Student: The target is a putative quinol monooxygenase from Sphingomonas: MPVKIVAFLTPKPGREADLDTAVRAAVAGARTEPGNLRYDAWREKDGVRIVIDELYVDHDAVEAHRNAAHYIAFRGAAGDLLAGPPEVTVVEEIDVVA
The starting design is an 86-residue minibinder: GEPSPEERERRRRIRRLFRRVRRTIERLERQADRAPDPARERERLAIARAQLRLFEIGFEKIPEEFTLEQLRTFFFKMGLGLSPGQ

Backbone model:
Amino acid sequence: MPVKIVAFLTPKPGREADLDTAVRAAVAGARTEPGNLRYDAWREKDGVRIVIDELYVDHDAVEAHRNAAHYIAFRGAAGDLLAGPPEVTVVEEIDVVA
Amino acid sequence: GEPSPEERERRRRIRRLFRRVRRTIERLERQADRAPDPARERERLAIARAQLRLFEIGFEKIPEEFTLEQLRTFFFKMGLGLSPGQ
């Protein structure tokens, strides 16, 4: 069963551009994963947060993402860039475009 | 503590890989005007630089989480001219 994840990333003040750069790399890395179906980054229009829209083929694909070198690298850098831990929510479909 | 001789050699090989990837990116940047779509090529290379920077930061913080083979494979898939096992 596909796994849908929405994540919110809050940059430290003054680190917004650095986080944007890091997120662009994270997007490119995630899209190399065979089990990743979507990894899109959005900027909060009236704020500073980045929203990550993720979709994986199954739970094993999510685990592969968490073990991927590029994710580990992003996580290692995040402590210097983020004001707090990412807010991560696993969600279910109500009505989505296929 | 001090890393073992084996761990120091592993770290040296990974740092050497990062330097080779950086040189490859720089070479491709100098050639980007000759790509079919120079703007797209420059964007691809900017993203590659950002990814390399994240690996460098992550490796210095938690070096044990990275293997030479994982990194070689990743950069090969990114089209940076490095074969697995080299």
How does it sit?

Tutor: Its second and third helices and their connecting loop cover an alanine-rich helical surface of the target, around residues 21–29 and 69–80. The contacts are mostly nonpolar, with salt bridges from binder Glu43 and Lys61 to target Arg24 and Asp80. All structures and outcomes here are computed, not measured.

Student: The first candidate swaps binder residues Leu54Phe, Gln70Tyr and Met78Lys. What happens?

Tutor: Leu54 lies against target Ala22 and Phe74, Gln70 meets Ala69, and Met78 grazes Thr32. The candidate is predicted to bind much worse, with no reliable placement. The rings may crowd the interface, but no swap can be singled out.

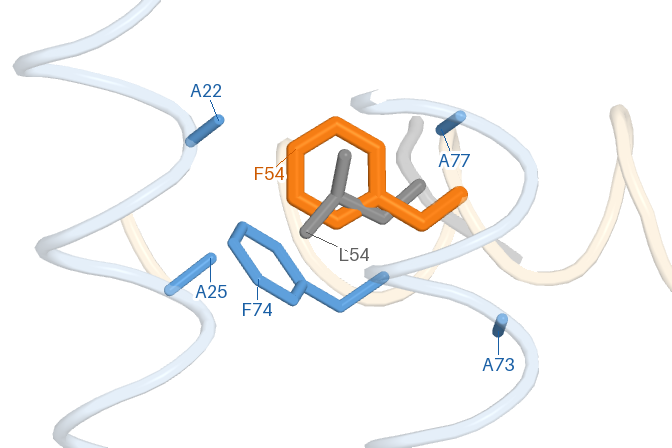
Leu54Phe near target Ala22 and Phe74, with the old side chain gray, the new one orange and target residues blue. Here and below, any dashes link polar atoms that lie close in one sampled model; the text goes by what most predictions agree on, which may be fewer bonds.

Student: What about Ala50Met alone?

Tutor: Ala50, in the second helix, touches target Thr21. The swap is predicted to destabilize the complex. Methionine reaches target Arg24 instead, and binder Glu43 loses its salt bridge there, so the longer chain may disturb its neighbors.

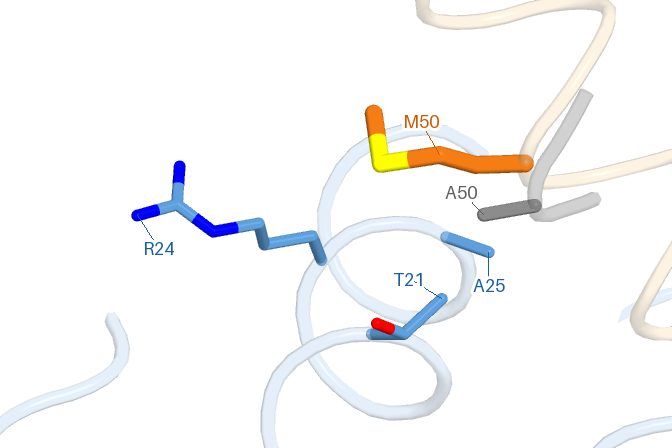
Ala50Met beside target Thr21, Arg24 and Ala25.

Student: And Phe55Ala, further along that helix?

Tutor: Phe55 covers target Ala69, His70 and Ala73. Removing the ring is predicted to be harmless. Alanine only brushes Ala73 and some contacts go, but binder Glu65 gains a salt bridge to target Arg75, and Gln70 a hydrogen bond to Asn67's backbone, perhaps compensating. The starting design stays.

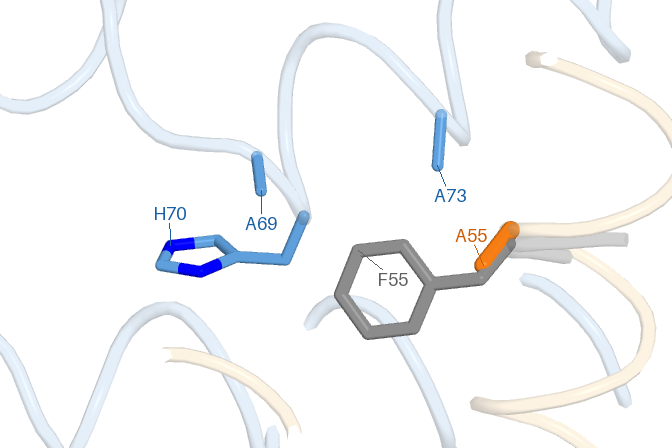
Phe55Ala facing target Ala69, His70 and Ala73.

Student: How does Lys61Met fare?

Tutor: Lys61 pairs with target Asp80 and hydrogen-bonds to Gly76's backbone. This candidate is expected to be a weaker binder. Methionine can do neither and just skims Gly76, which suggests the charged tip matters.

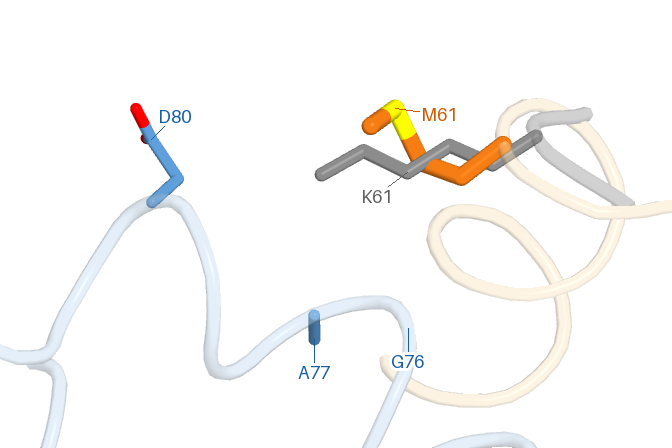
Lys61Met near target Gly76 and Asp80.

Student: Suppose we combine Ala50Glu, Phe55Ala and Met78Ala?

Tutor: The old residues meet target Thr21, the patch around His70 and, faintly, Thr32. The trio is predicted to bind better and becomes the best design so far. Glu50 spans target Thr21, Ala22 and Ala25, Ala78 has no lasting contact, and the links to Arg75 and Asn67 reappear. Phe55Ala alone is neutral, so the other swaps probably contribute, though their shares are unknown.

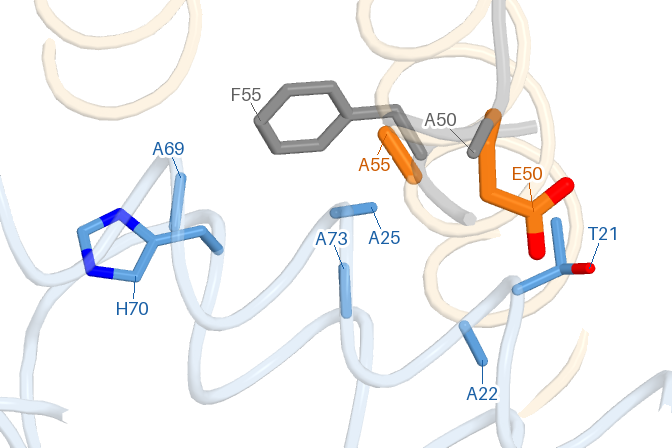
Ala50Glu and Phe55Ala with target Thr21, Ala22, Ala25, Ala69, His70 and Ala73.

Student: Building on that, what does Glu65Met do?

Tutor: Glu65, in the loop, now holds the salt bridge to target Arg75. The swap is predicted to be harmful. Methionine settles against target Ile72, apparently a poor exchange for the charge pair.

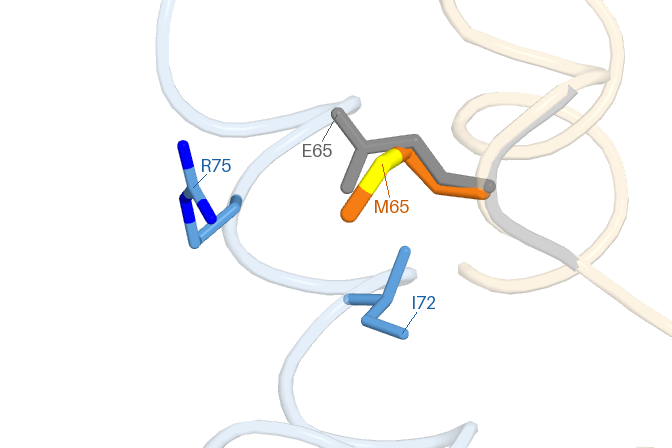
Glu65Met near target Ile72 and Arg75.

Student: What about Ile47Phe, Gln51Arg and Phe66Glu?

Tutor: Ile47 brushes target Arg24, Ala25 and Ala28, Gln51 rests on Ala25, and Phe66 covers Ile72 and Ala73. The candidate is far inferior by the score, and its position is uncertain. A charge on that nonpolar patch could be costly, as could the two bulkier residues.

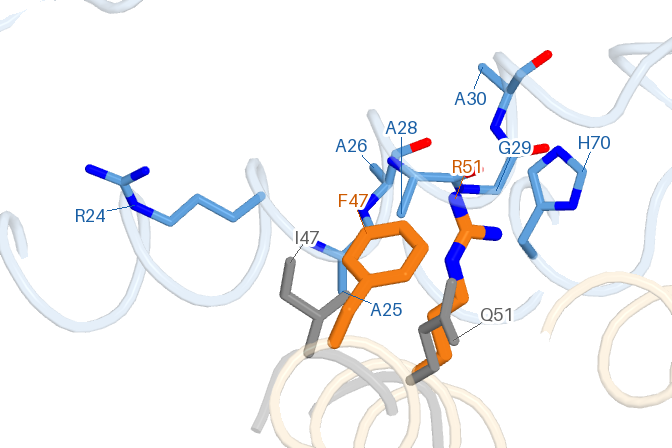
Gln51Arg and Ile47Phe, laid onto the earlier design's pose, near target Arg24, Ala25 and Ala28.

Student: And the binder's Phe74Lys?

Tutor: That third-helix ring sits against target Ala69 and His70. The swap is predicted to destabilize the complex greatly. Lysine touches His70 and hydrogen-bonds to it, but leaves Ala69. The site probably prefers a broad nonpolar face to a charge.

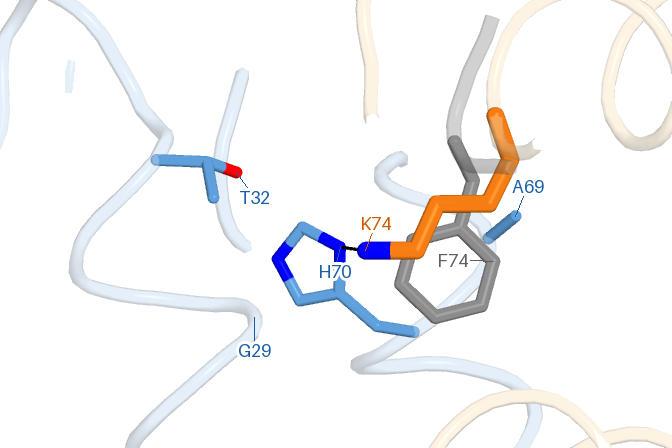
Phe74Lys beside target Ala69 and His70.

Student: What comes of Glu50Lys, Ile57Gln and Glu65Leu?

Tutor: Glu50 spans target Thr21, Ala22 and Ala25, Ile57 meets Ala77, and Glu65 pairs with Arg75. The result is expected to be a much weaker binder, and it sits differently. Lys50 has no consistent contact, Gln57 grazes Gly76, and Leu65 touches Pro86 and Arg75, with a backbone hydrogen bond to the latter. The lost salt bridge may be part of the cost.

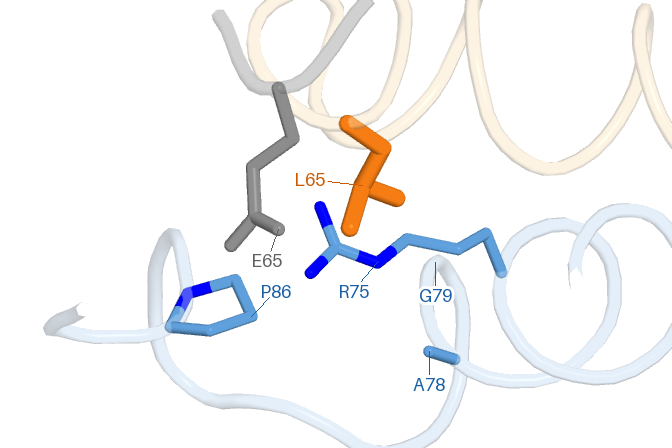
Glu65Leu, with the old binder laid onto the new pose, near target Arg75 and Pro86.

Student: How about Leu54Asn?

Tutor: Leu54 rests on target Ala22. The candidate is predicted to bind about as well. Asparagine hydrogen-bonds to Ala22's backbone and also reaches Ala73 and Ala77, perhaps offsetting the loss of a nonpolar side chain. Leucine stays.

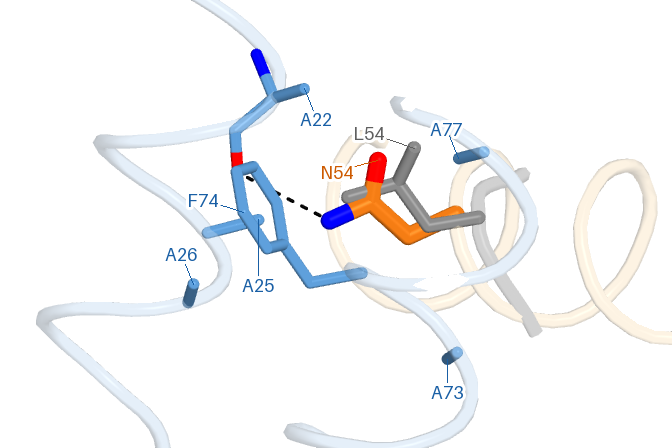
Leu54Asn among target Ala22, Ala73 and Ala77.

Student: And Gln70Leu?

Tutor: Gln70, in the third helix, hydrogen-bonds to target Asn67's backbone. The swap is predicted to be very harmful. Leucine gives up that bond and leans on Ala69. A bulky nonpolar group may fit poorly here.

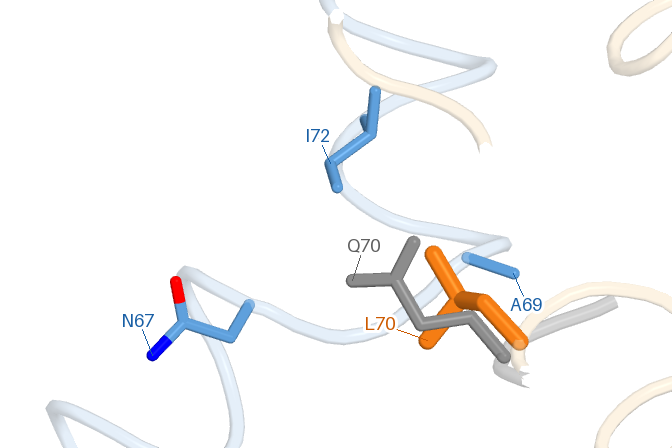
Gln70Leu near target Asn67 and Ala69.

Student: What if we make Glu50Met, Ile62Val and Leu71Arg?

Tutor: Glu50 lies across target Thr21, Ala22 and Ala25, Ile62 touches Gly76, and Leu71 grazes Ala69. This candidate is predicted to bind far worse, with no dependable arrangement. Methionine at 50 is unfavorable in the starting design too, but here the causes cannot be separated.

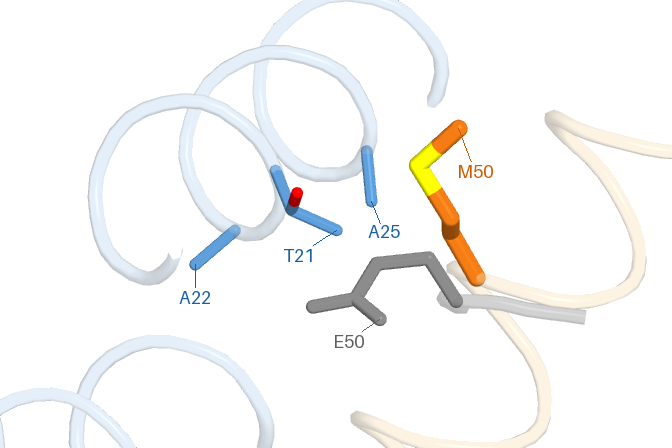
Glu50Met beside target Thr21, Ala22 and Ala25.

Student: What does Glu65Ile do?

Tutor: It replaces the partner of target Arg75. The candidate is expected to be a much weaker binder, and cannot be placed with confidence. Like methionine, isoleucine cannot form the salt bridge, and its branching may also strain the loop.

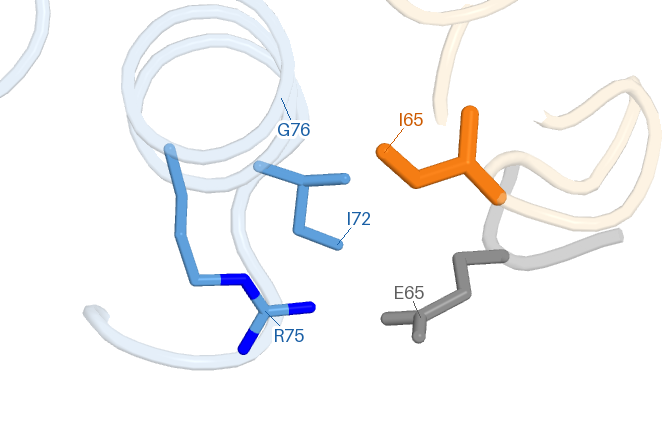
Glu65Ile near target Ile72, Arg75 and Gly76.

Student: And Gln70Ser?

Tutor: This again replaces the residue bonded to target Asn67. The swap is predicted to stabilize the complex and is carried forward. Serine only skims Ala69, while binder Leu54 gains contact with Ala73. So the hydrogen bond seems dispensable, and a small polar residue may let the helices settle where leucine does not.

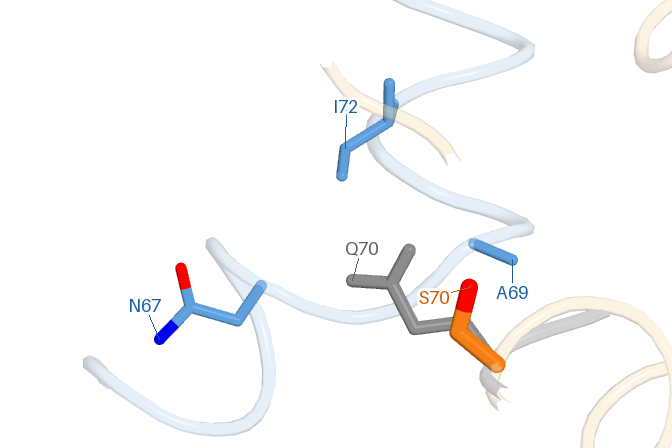
Gln70Ser near target Asn67 and Ala69.

Student: What about Gly79Ser?

Tutor: Gly79, in the binder's third helix, has no lasting contact with the target. The candidate is superior by the score and becomes the best design so far. Serine makes no regular contact either, but binder Leu54, Phe74 and Ala78 now reach target Ala77, Gly29 and Thr32 respectively, while two other contacts go. The effect is presumably indirect, perhaps because serine steadies a helix better than glycine.

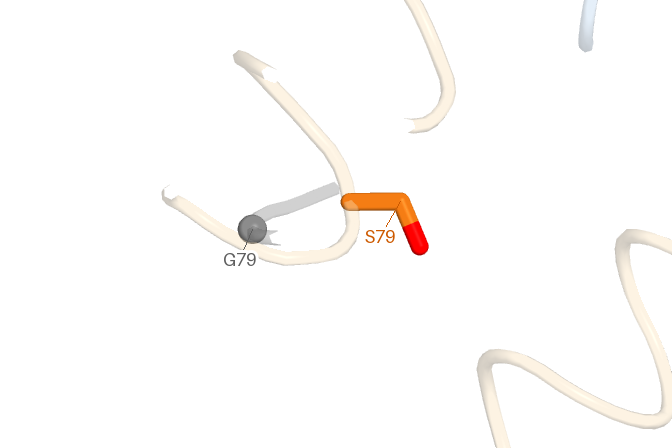
Gly79Ser, with the old binder laid onto the new pose and no target residue close enough to draw.

Student: How do Ile47Tyr, Ile62Phe and Phe66Leu fare?

Tutor: Ile47 touches target Ala28, Ile62 meets Gly76, and Phe66 covers Ile72 and Ala73. Together the swaps are predicted to destabilize the complex greatly, leaving no trustworthy placement. All three remain largely nonpolar, so shape may be the problem, though which swap matters is unclear.

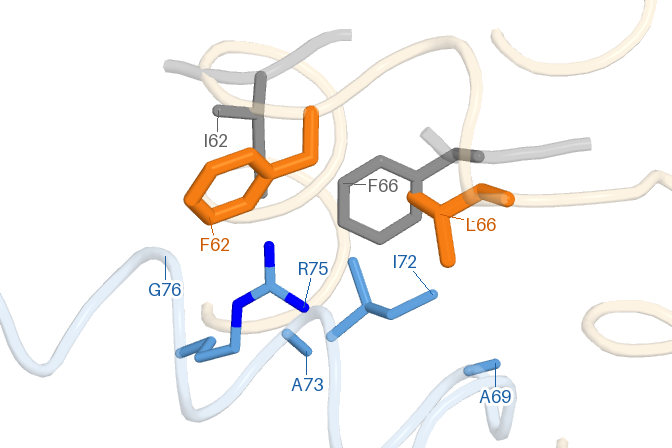
Ile62Phe and Phe66Leu near target Ile72, Ala73 and Gly76.

Student: And Gln51Met, Phe74Tyr and Ala78Arg?

Tutor: Gln51 touches target Ala25 and hydrogen-bonds to its backbone, Phe74 lies against Gly29 and His70, and Ala78 meets Thr32. The candidate is predicted to bind worse. Tyr74 keeps the ring's contacts, Met51 adds His70 and Arg78 adds Pro34. However, the hydrogen bond and Glu50's contact with Ala22 disappear, which may outweigh those gains.

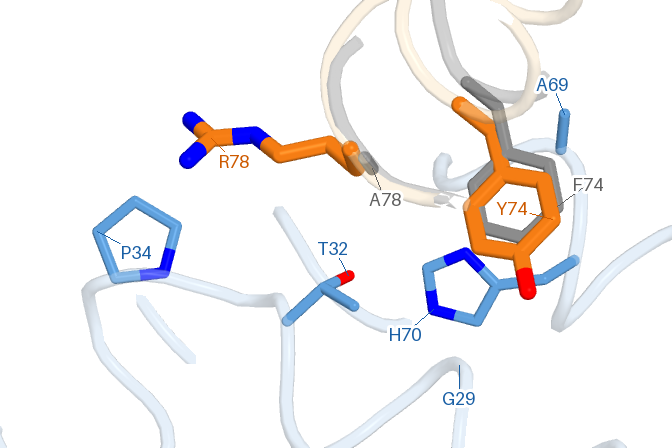
Phe74Tyr and Ala78Arg near target Gly29, Thr32, Pro34 and His70.

Student: Which design is best overall?

Tutor: The one carrying Ala50Glu, Phe55Ala, Gln70Ser, Met78Ala and Gly79Ser. It is predicted to bind far better than the start, with a confidently modelled interface.
Its sequence is: GEPSPEERERRRRIRRLFRRVRRTIERLERQADRAPDPARERERLAIAREQLRLAEIGFEKIPEEFTLESLRTFFFKASLGLSPGQ

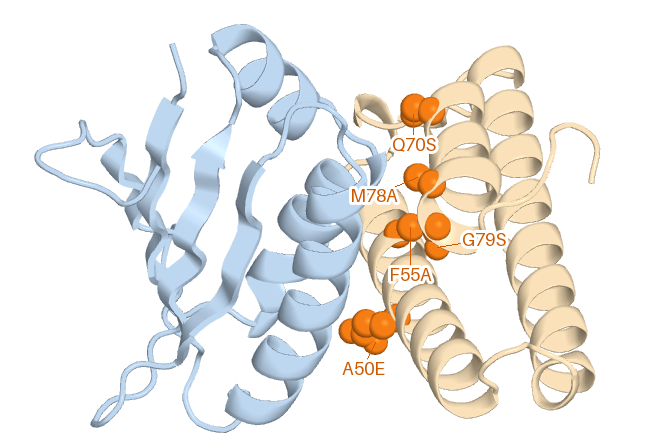
The whole final complex, with the target pale blue, the binder pale orange and side chains that differ from the start as orange spheres.

Student: So what does this target want from a binder?

Tutor: The predictions favor nonpolar coverage flanked by charge pairs. Single swaps support binder Lys61 opposite target Asp80, Glu65 opposite Arg75, and Phe74 against Gly29 and His70. They also favor serine at 70 and 79. Position 54 accepts leucine or asparagine, and 55 needs no ring.

Binder Ile47, Glu50, Gln51 and Ala78 line the target's Thr21–Thr32 stretch, while Ile57, Ile62, Phe66 and Leu71 cover Ala69–Ala77. Those choices are less certain, since they are tested only in groups.

The predictions argue against nonpolar replacements for either charge, methionine at 50, leucine at 70 and lysine at 74. Every combination that adds an aromatic ring at a new position also fares poorly, so the modelled surface seems to favor a close fit over extra bulk.